# Editing a nanobody against the helix and strand of an AgmX/PglI domain

A helix lying beside an exposed strand poses a mixed chemical problem. A binder has to cover nonpolar side chains, find partners for backbone hydrogen bonds and accommodate nearby arginines, all on one small surface. Here that surface belonged to an AgmX/PglI C-terminal domain-containing protein from Myxococcota, and the binder was a 112-residue nanobody. All structures and outcomes were computed, with no experimental measurement behind them.

Target sequence: MRTLALSALLLALPLGASAQATEIQETLRQAHPAIRACVERSVAAGEQPADRVDVMTRIEPSGRVSEARVSRPEAHPRFARCVESAVERLRFPRQAEAVTVRFPLWTAPRH

Starting nanobody: EVQLVESGGGLVQAGGSLRLSCVASGITYGWDEIAWYRQPPGNERDWVATILGDMLLEADSVKGRFTVSRDNAKNTLYLQMNSLEPEDTATYYCWDDKRKIWGQGTLVTVSS

The predicted pose of the binder on its target:
């Protein structure tokens, strides 16, 4: 029974939410190539995803994604499913509690 | 020197709303990584929400009731708290992770 490793816990200060935020951001970056492919496929299929969409991702304490949503999915259903799938495949670091992450996704170059 | 100053706390009845502010001074902020924490009386500080660049993280316990936003021109971060419950009673702090500094805190008391 080694579950107490947990307690390591413990130094909440060095492992606070701020440190987790950086690791979450780094994990999201792993999906960038797949998301760019989603943009390309969506455009090739005749969709016109908005220049910016919002993505919501719910991360369970285990680090697995339980929900991913792209804004206005009815306007670009192929793109939305593609992005949601790419995000759902990510594996995040363990979290102390479930975390909801919201971020913009730019489908066009930003200046 | 860089300082973070929270404001907007006060006494509110359950179901009410408050908007907290965290103002950064001493430098031009790019909002590297700033978080809201809260410390209930007699307890440790609990994480509430974080902004890192354009990414917003929220603790599940406050999802749907609290909204984080910012005004970069004013170096100000906001925490809009709605549908407040007595369990939300705490001193609320902002935290700058890069510089490892806390603000002084602002007390929120939610009465039943």

Numbering runs sequentially along each chain and follows no antibody scheme. At the start, the nanobody's CDR2 paired with the target's strand at T100 and R102 and reached across to the helix around A21. Each mutant was built on the running best and compared with it.

## M55I

The nanobody's M55, in CDR2, lay against the target's I24, Q25, V101 and F103, bridging helix and strand. Changing it to isoleucine brought a large predicted loss. The mutant could not be placed reliably on the target, perhaps because a shorter, branched side chain fitted poorly among these neighbors.

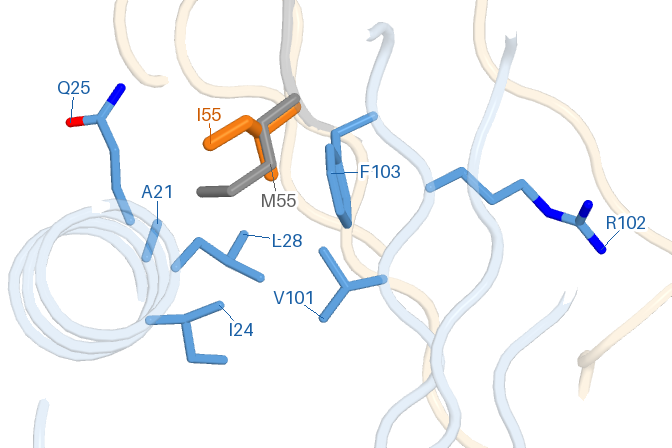
M55I near the target's I24, Q25, V101 and F103, with the old side chain gray, the new one orange and target residues blue. These views use one predicted model apiece and draw its polar contacts as dashes; the text goes by what most predictions agree on, which may be fewer bonds.

## E33L, L56I and L57F

In CDR1, E33 touched the target's A21 and hydrogen-bonded to T22. In CDR2, L56 paired its backbone with the target's R102, while L57 nestled against A21, V99 and V101. Together, the edits were predicted to diminish binding sharply. No dependable pose emerged. Crowding by phenylalanine or loss of the hydrogen bond could have mattered, but neither was isolated.

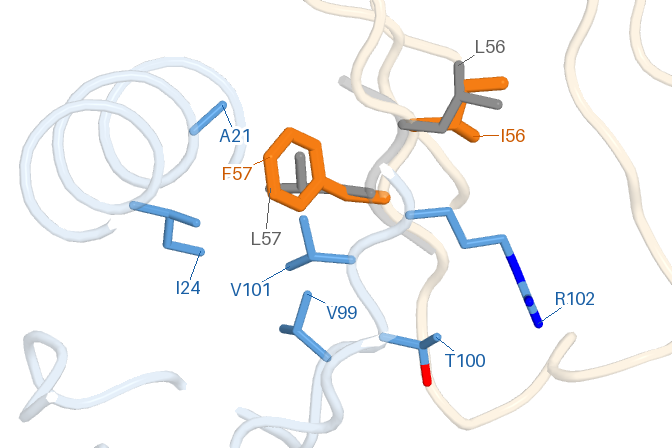
L57F and L56I laid onto the earlier pose, near the target's A21, V99, V101 and R102.

## E58Y

CDR2's E58 made a backbone hydrogen bond with the target's T100 and a salt bridge with R102. Tyrosine here was inferior by the score. The backbone bond survived, but the salt bridge was gone. New contacts from the nanobody's W95 and W102 to the target's P14, and from its D97 to S18, apparently did not make up for leaving the arginine without that acidic partner.

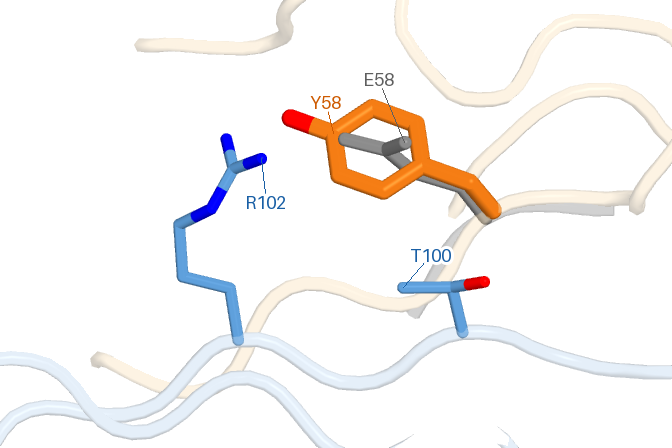
E58Y beside the target's T100 and R102.

## L56E

This edit put an acid in place of L56, whose contact with the target's R102 ran through the backbone. The result was a predicted gain, and the mutant became the running best. E56 kept the same backbone bond, so the contacts alone did not explain the improvement. A negative charge near arginine may simply have suited the site better than leucine did.

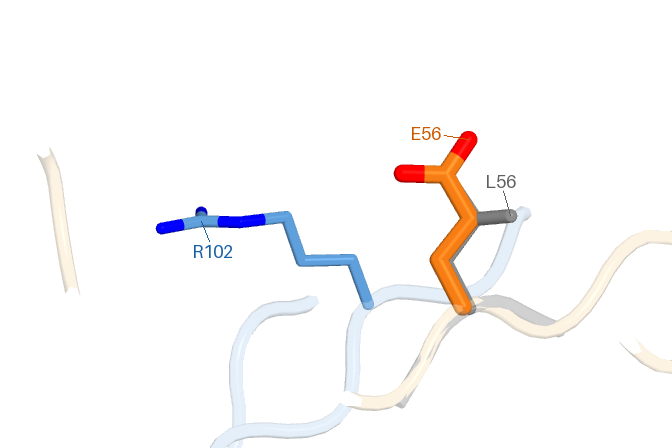
L56E beside the target's R102.

## A59V

CDR2's A59 only grazed the target's loop residues E97 and A98. Enlarging it to valine was predicted to diminish binding greatly. The model found no trustworthy arrangement for the complex, suggesting that even a lightly contacting position can lack room for extra methyl groups.

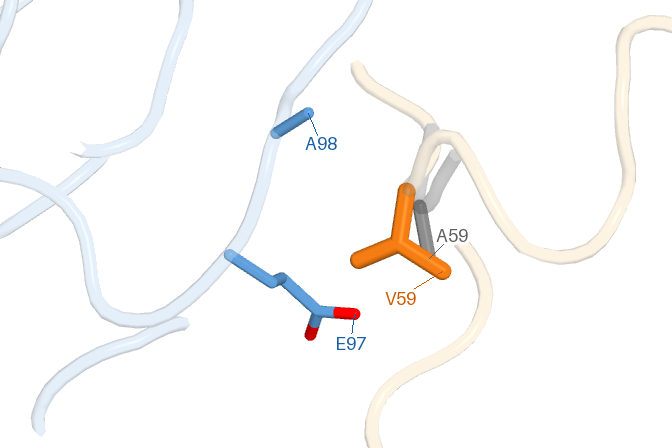
A59V laid onto the earlier pose, near the target's E97 and A98.

## A35D, D54F and W95Q

The nanobody's A35 (CDR1) and W95 (CDR3) both brushed the target's A17, and D54 (CDR2) rested on P104. This combination was far inferior by the score. D35 hydrogen-bonded to the target's S18, F54 reached W106 as well as P104, and Q95 had no lasting contact. The new contacts did not explain the loss, and no single edit could be blamed.

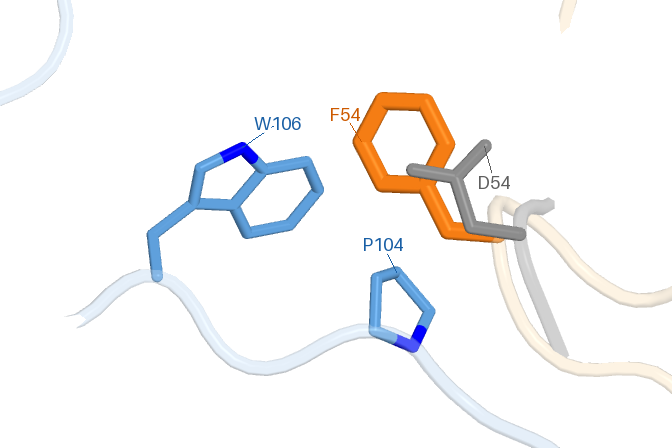
D54F beside the target's P104 and W106.

## M55I alongside E56

With E56 in place, the nanobody's M55 touched the target's A21, I24, Q25 and V101. Isoleucine in this setting produced a large predicted loss. I55 held only Q25, which suggested that its shorter reach gave up nonpolar packing without compensation elsewhere.

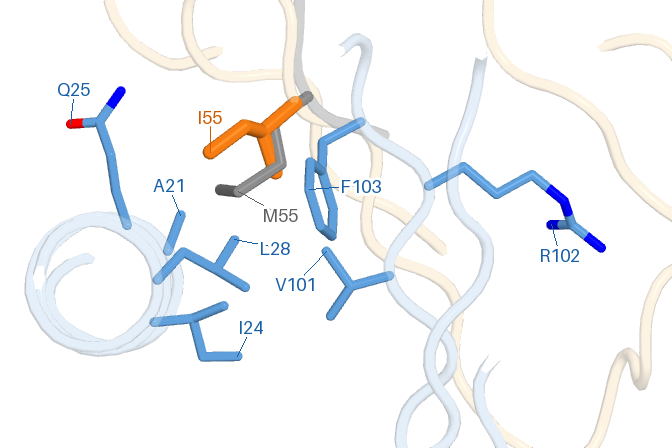
M55I near the target's A21, I24, Q25 and V101.

## E33D

The nanobody's E33 now sat against the target's S18 and hydrogen-bonded to its backbone. Shortening it to aspartate left predicted binding essentially unchanged, and the running best kept E33. D33 still touched and hydrogen-bonded to S18, so either acid seemed able to do the job.

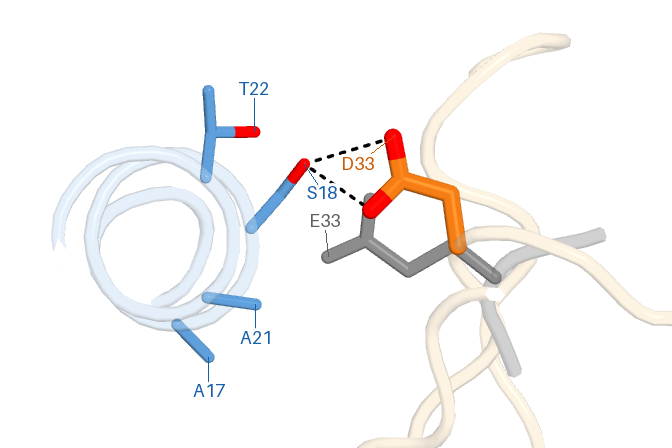
E33D near the target's A17, S18, A21 and T22.

## L57G

The nanobody's L57 sat among the target's Q20, A21, I24, V99 and V101. Removing its side chain caused a steep predicted loss. No convincing pose remained. Glycine probably left this largely nonpolar patch unfilled, and may also have loosened the paired backbone.

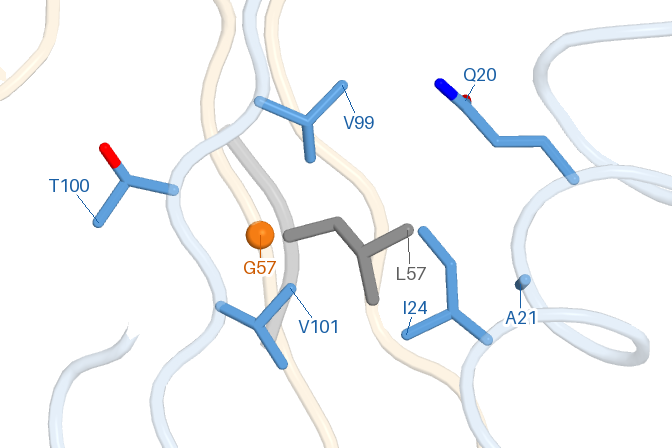
L57G laid onto the earlier pose, near the target's A21, I24, V99 and V101.

## D54I

Here isoleucine replaced the nanobody's D54, which leaned on the target's P104. By the score, the mutant was much inferior. Its position on the target became uncertain. Aspartate often supports tight turns, so a branched hydrophobic residue may have disturbed the shape of CDR2.

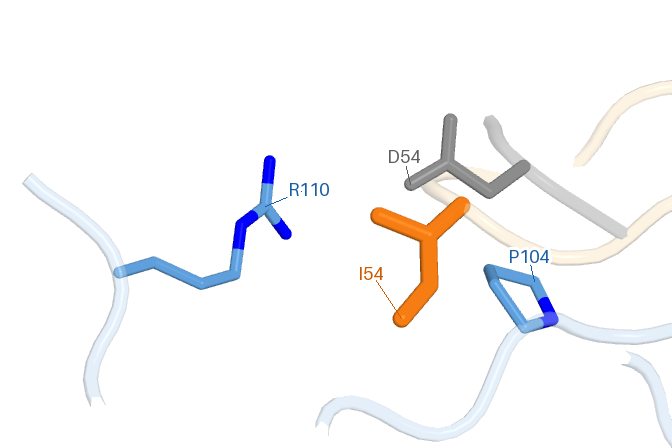
D54I near the target's P104 and R110.

## I34M, M55I and E58Y

CDR1's I34 had no stable contact with the target. The nanobody's M55 touched A21, I24, Q25 and V101, while its E58 packed and backbone-paired with T100 and formed a salt bridge with R102. The combined edits were predicted to boost binding, and all were carried into the running best.

M34 likewise made no steady contact, I55 met the target's Q25 and F103, and Y58 kept the backbone bond to T100. The nanobody's E56 now packed against R102 and its K63 against T100, although its D60 lost a backbone bond to A98.

M55I and E58Y had each fared poorly as single edits, so context evidently mattered. E56, absent when Y58 was first tried, may have taken over as the arginine's partner, and M34 may have adjusted the nanobody's interior. No edit could be credited individually.

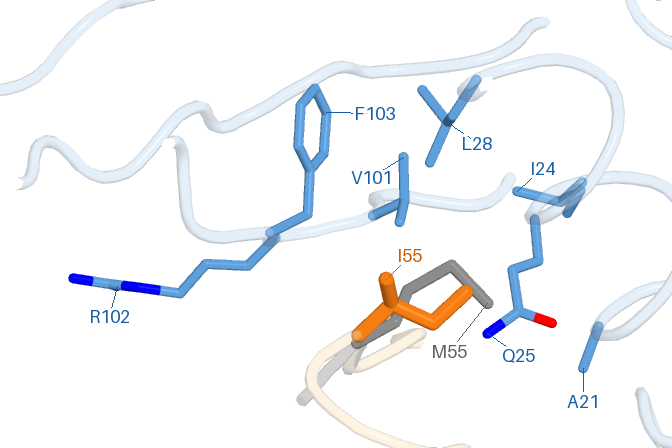
M55I near the target's I24, Q25, V101 and F103.

## D97K

CDR3's D97 touched and hydrogen-bonded to the target's S18. Reversing its charge gave a design that was superior by the score, and K97 joined the running best. The lysine merely skimmed the target's A19, and a salt bridge between the nanobody's D54 and the target's R110 disappeared. These contacts did not account for the gain, though avoiding a partly buried acid might have helped.

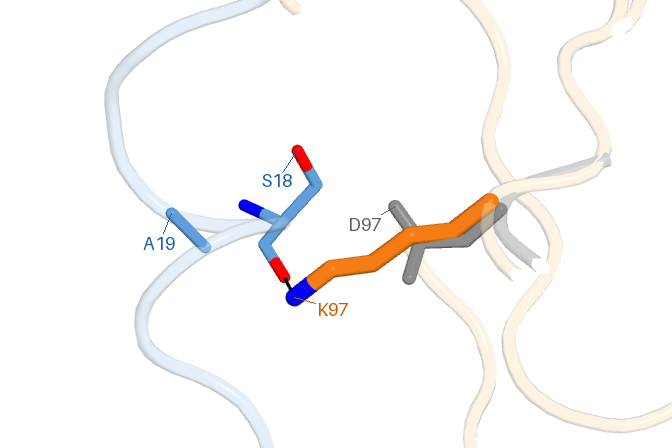
D97K near the target's S18 and A19, with the old binder laid onto the new pose.

## L57W

Tryptophan replaced the nanobody's L57 where it met the target's A21, I24, V99 and V101. A large predicted loss followed. The complex had no reliable pose, probably because the broad ring could not fit between helix and strand.

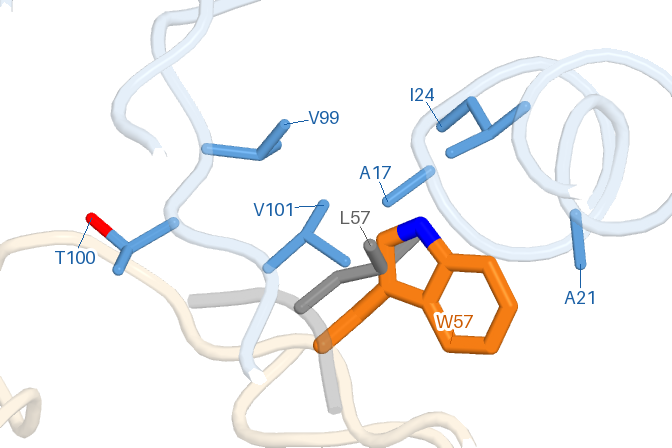
L57W near the target's A21, I24, V99 and V101.

## Y58Q

The nanobody's Y58 contacted the target through its backbone bond to T100. Glutamine here was predicted to diminish binding. That bond persisted, and the nanobody's K63 even gained a salt bridge with the target's E67, so the contacts offered no clear reason. Tyrosine may have better supported the local strand shape in this background.

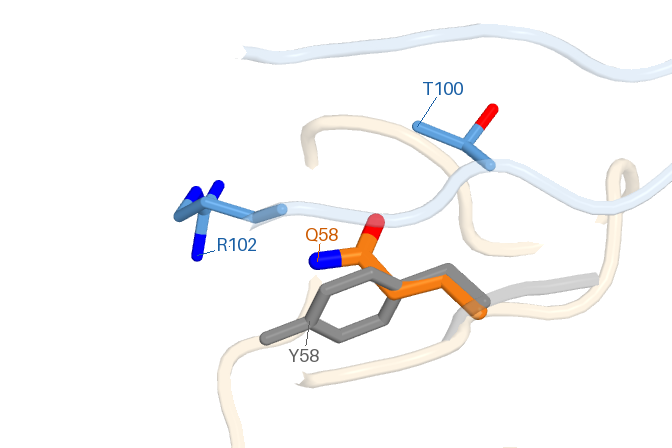
Y58Q beside the target's T100 and R102.

## T50S, I55L and L57S

Within CDR2, T50 lightly touched the target's S18 and A21, I55 lay on Q25 and F103, and L57 covered A21, I24, V99 and V101. The mutant proved far inferior by the score. It yielded no credible pose. A small, polar serine at 57 was a plausible cause given the glycine result, but the other edits could have contributed.

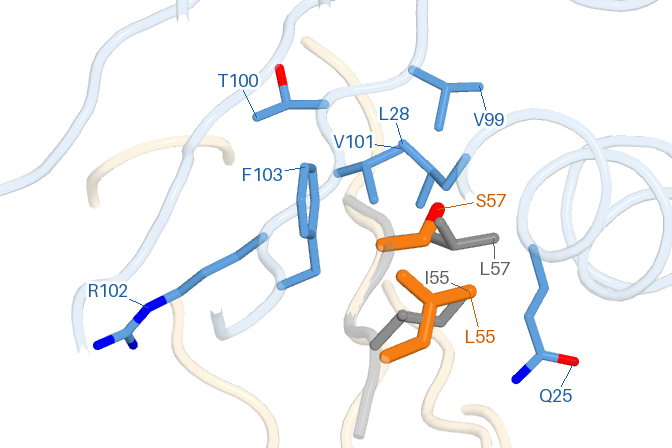
I55L and L57S laid onto the earlier pose, near the target's Q25, V99, V101 and F103.

## L57I

This edit swapped the nanobody's L57 for its isomer, at the patch formed by the target's A21, I24, V99 and V101. The score hardly moved, and the running best retained leucine. I57 reached the same residues, suggesting that size and nonpolar character mattered more than branching.

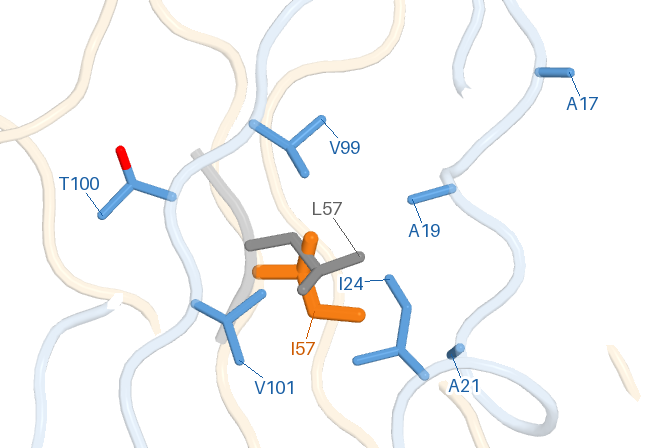
L57I near the target's A21, I24, V99 and V101.

## L57Q

Glutamine brought an amide to where the nanobody's L57 touched the target's A21, I24, V99 and V101. Predicted binding diminished drastically. Q57 kept A21 and V101 but lost I24 and V99. Its size was similar to leucine's, so the likely trouble was a polar group among hydrocarbon side chains.

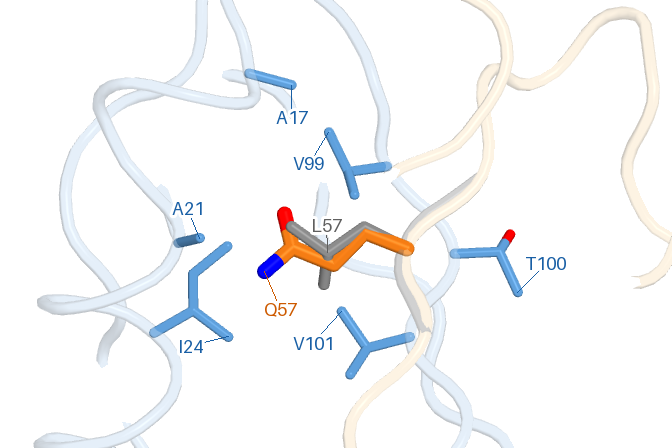
L57Q near the target's A21, I24, V99 and V101.

## D54N

The nanobody's D54, still against the target's P104, was changed to its neutral counterpart. There was no appreciable predicted gain or loss, and D54 stayed. N54 kept the proline contact. Set beside the isoleucine result, this suggested that a small polar side chain mattered more than the charge.

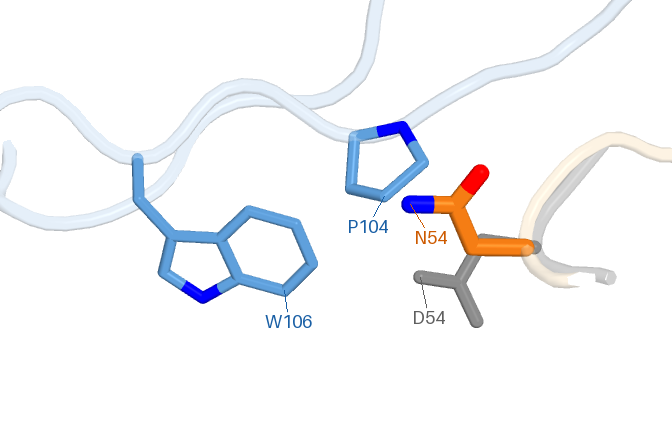
D54N near the target's P104 and W106.

## The final design

The best design overall carried I34M, M55I, L56E, E58Y and D97K. It was far superior to the start by the score, and its interface was predicted with confidence.

Final nanobody: EVQLVESGGGLVQAGGSLRLSCVASGITYGWDEMAWYRQPPGNERDWVATILGDIELYADSVKGRFTVSRDNAKNTLYLQMNSLEPEDTATYYCWDKKRKIWGQGTLVTVSS

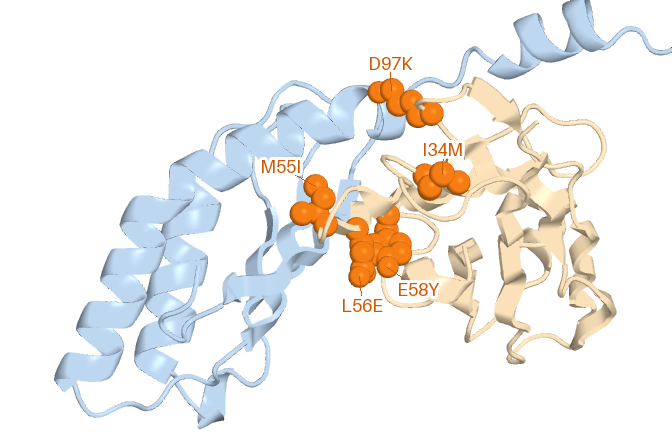
The whole final complex, with the target pale blue, the binder pale orange and side chains that differ from the start as orange spheres.

## What this target wants

The predictions favored a CDR2 that paired with the target's strand while packing against its helix. Binder positions 56 and 58 supplied backbone bonds to the target's R102 and T100. Glutamate suited 56, forming a salt bridge with R102 in the final model, and alongside it tyrosine did better than glutamine at 58.

The clearest preference was for leucine or isoleucine at binder position 57, against the target's A21, I24, V99 and V101. Position 55 worked with methionine, or with isoleucine only in the company of M34 and Y58. Aspartate or asparagine suited 54, either acid served at 33, and lysine was favored over aspartate at 97.

Other binder contacts in the final model went untested: Y37 with the target's S18, W47 with A17 and V99, L52 with the helix, and D60 with R58.

The predictions argued against glycine, polar residues or large rings at 57, isoleucine at 54, valine at 59, and leaving the target's R102 without an acidic neighbor.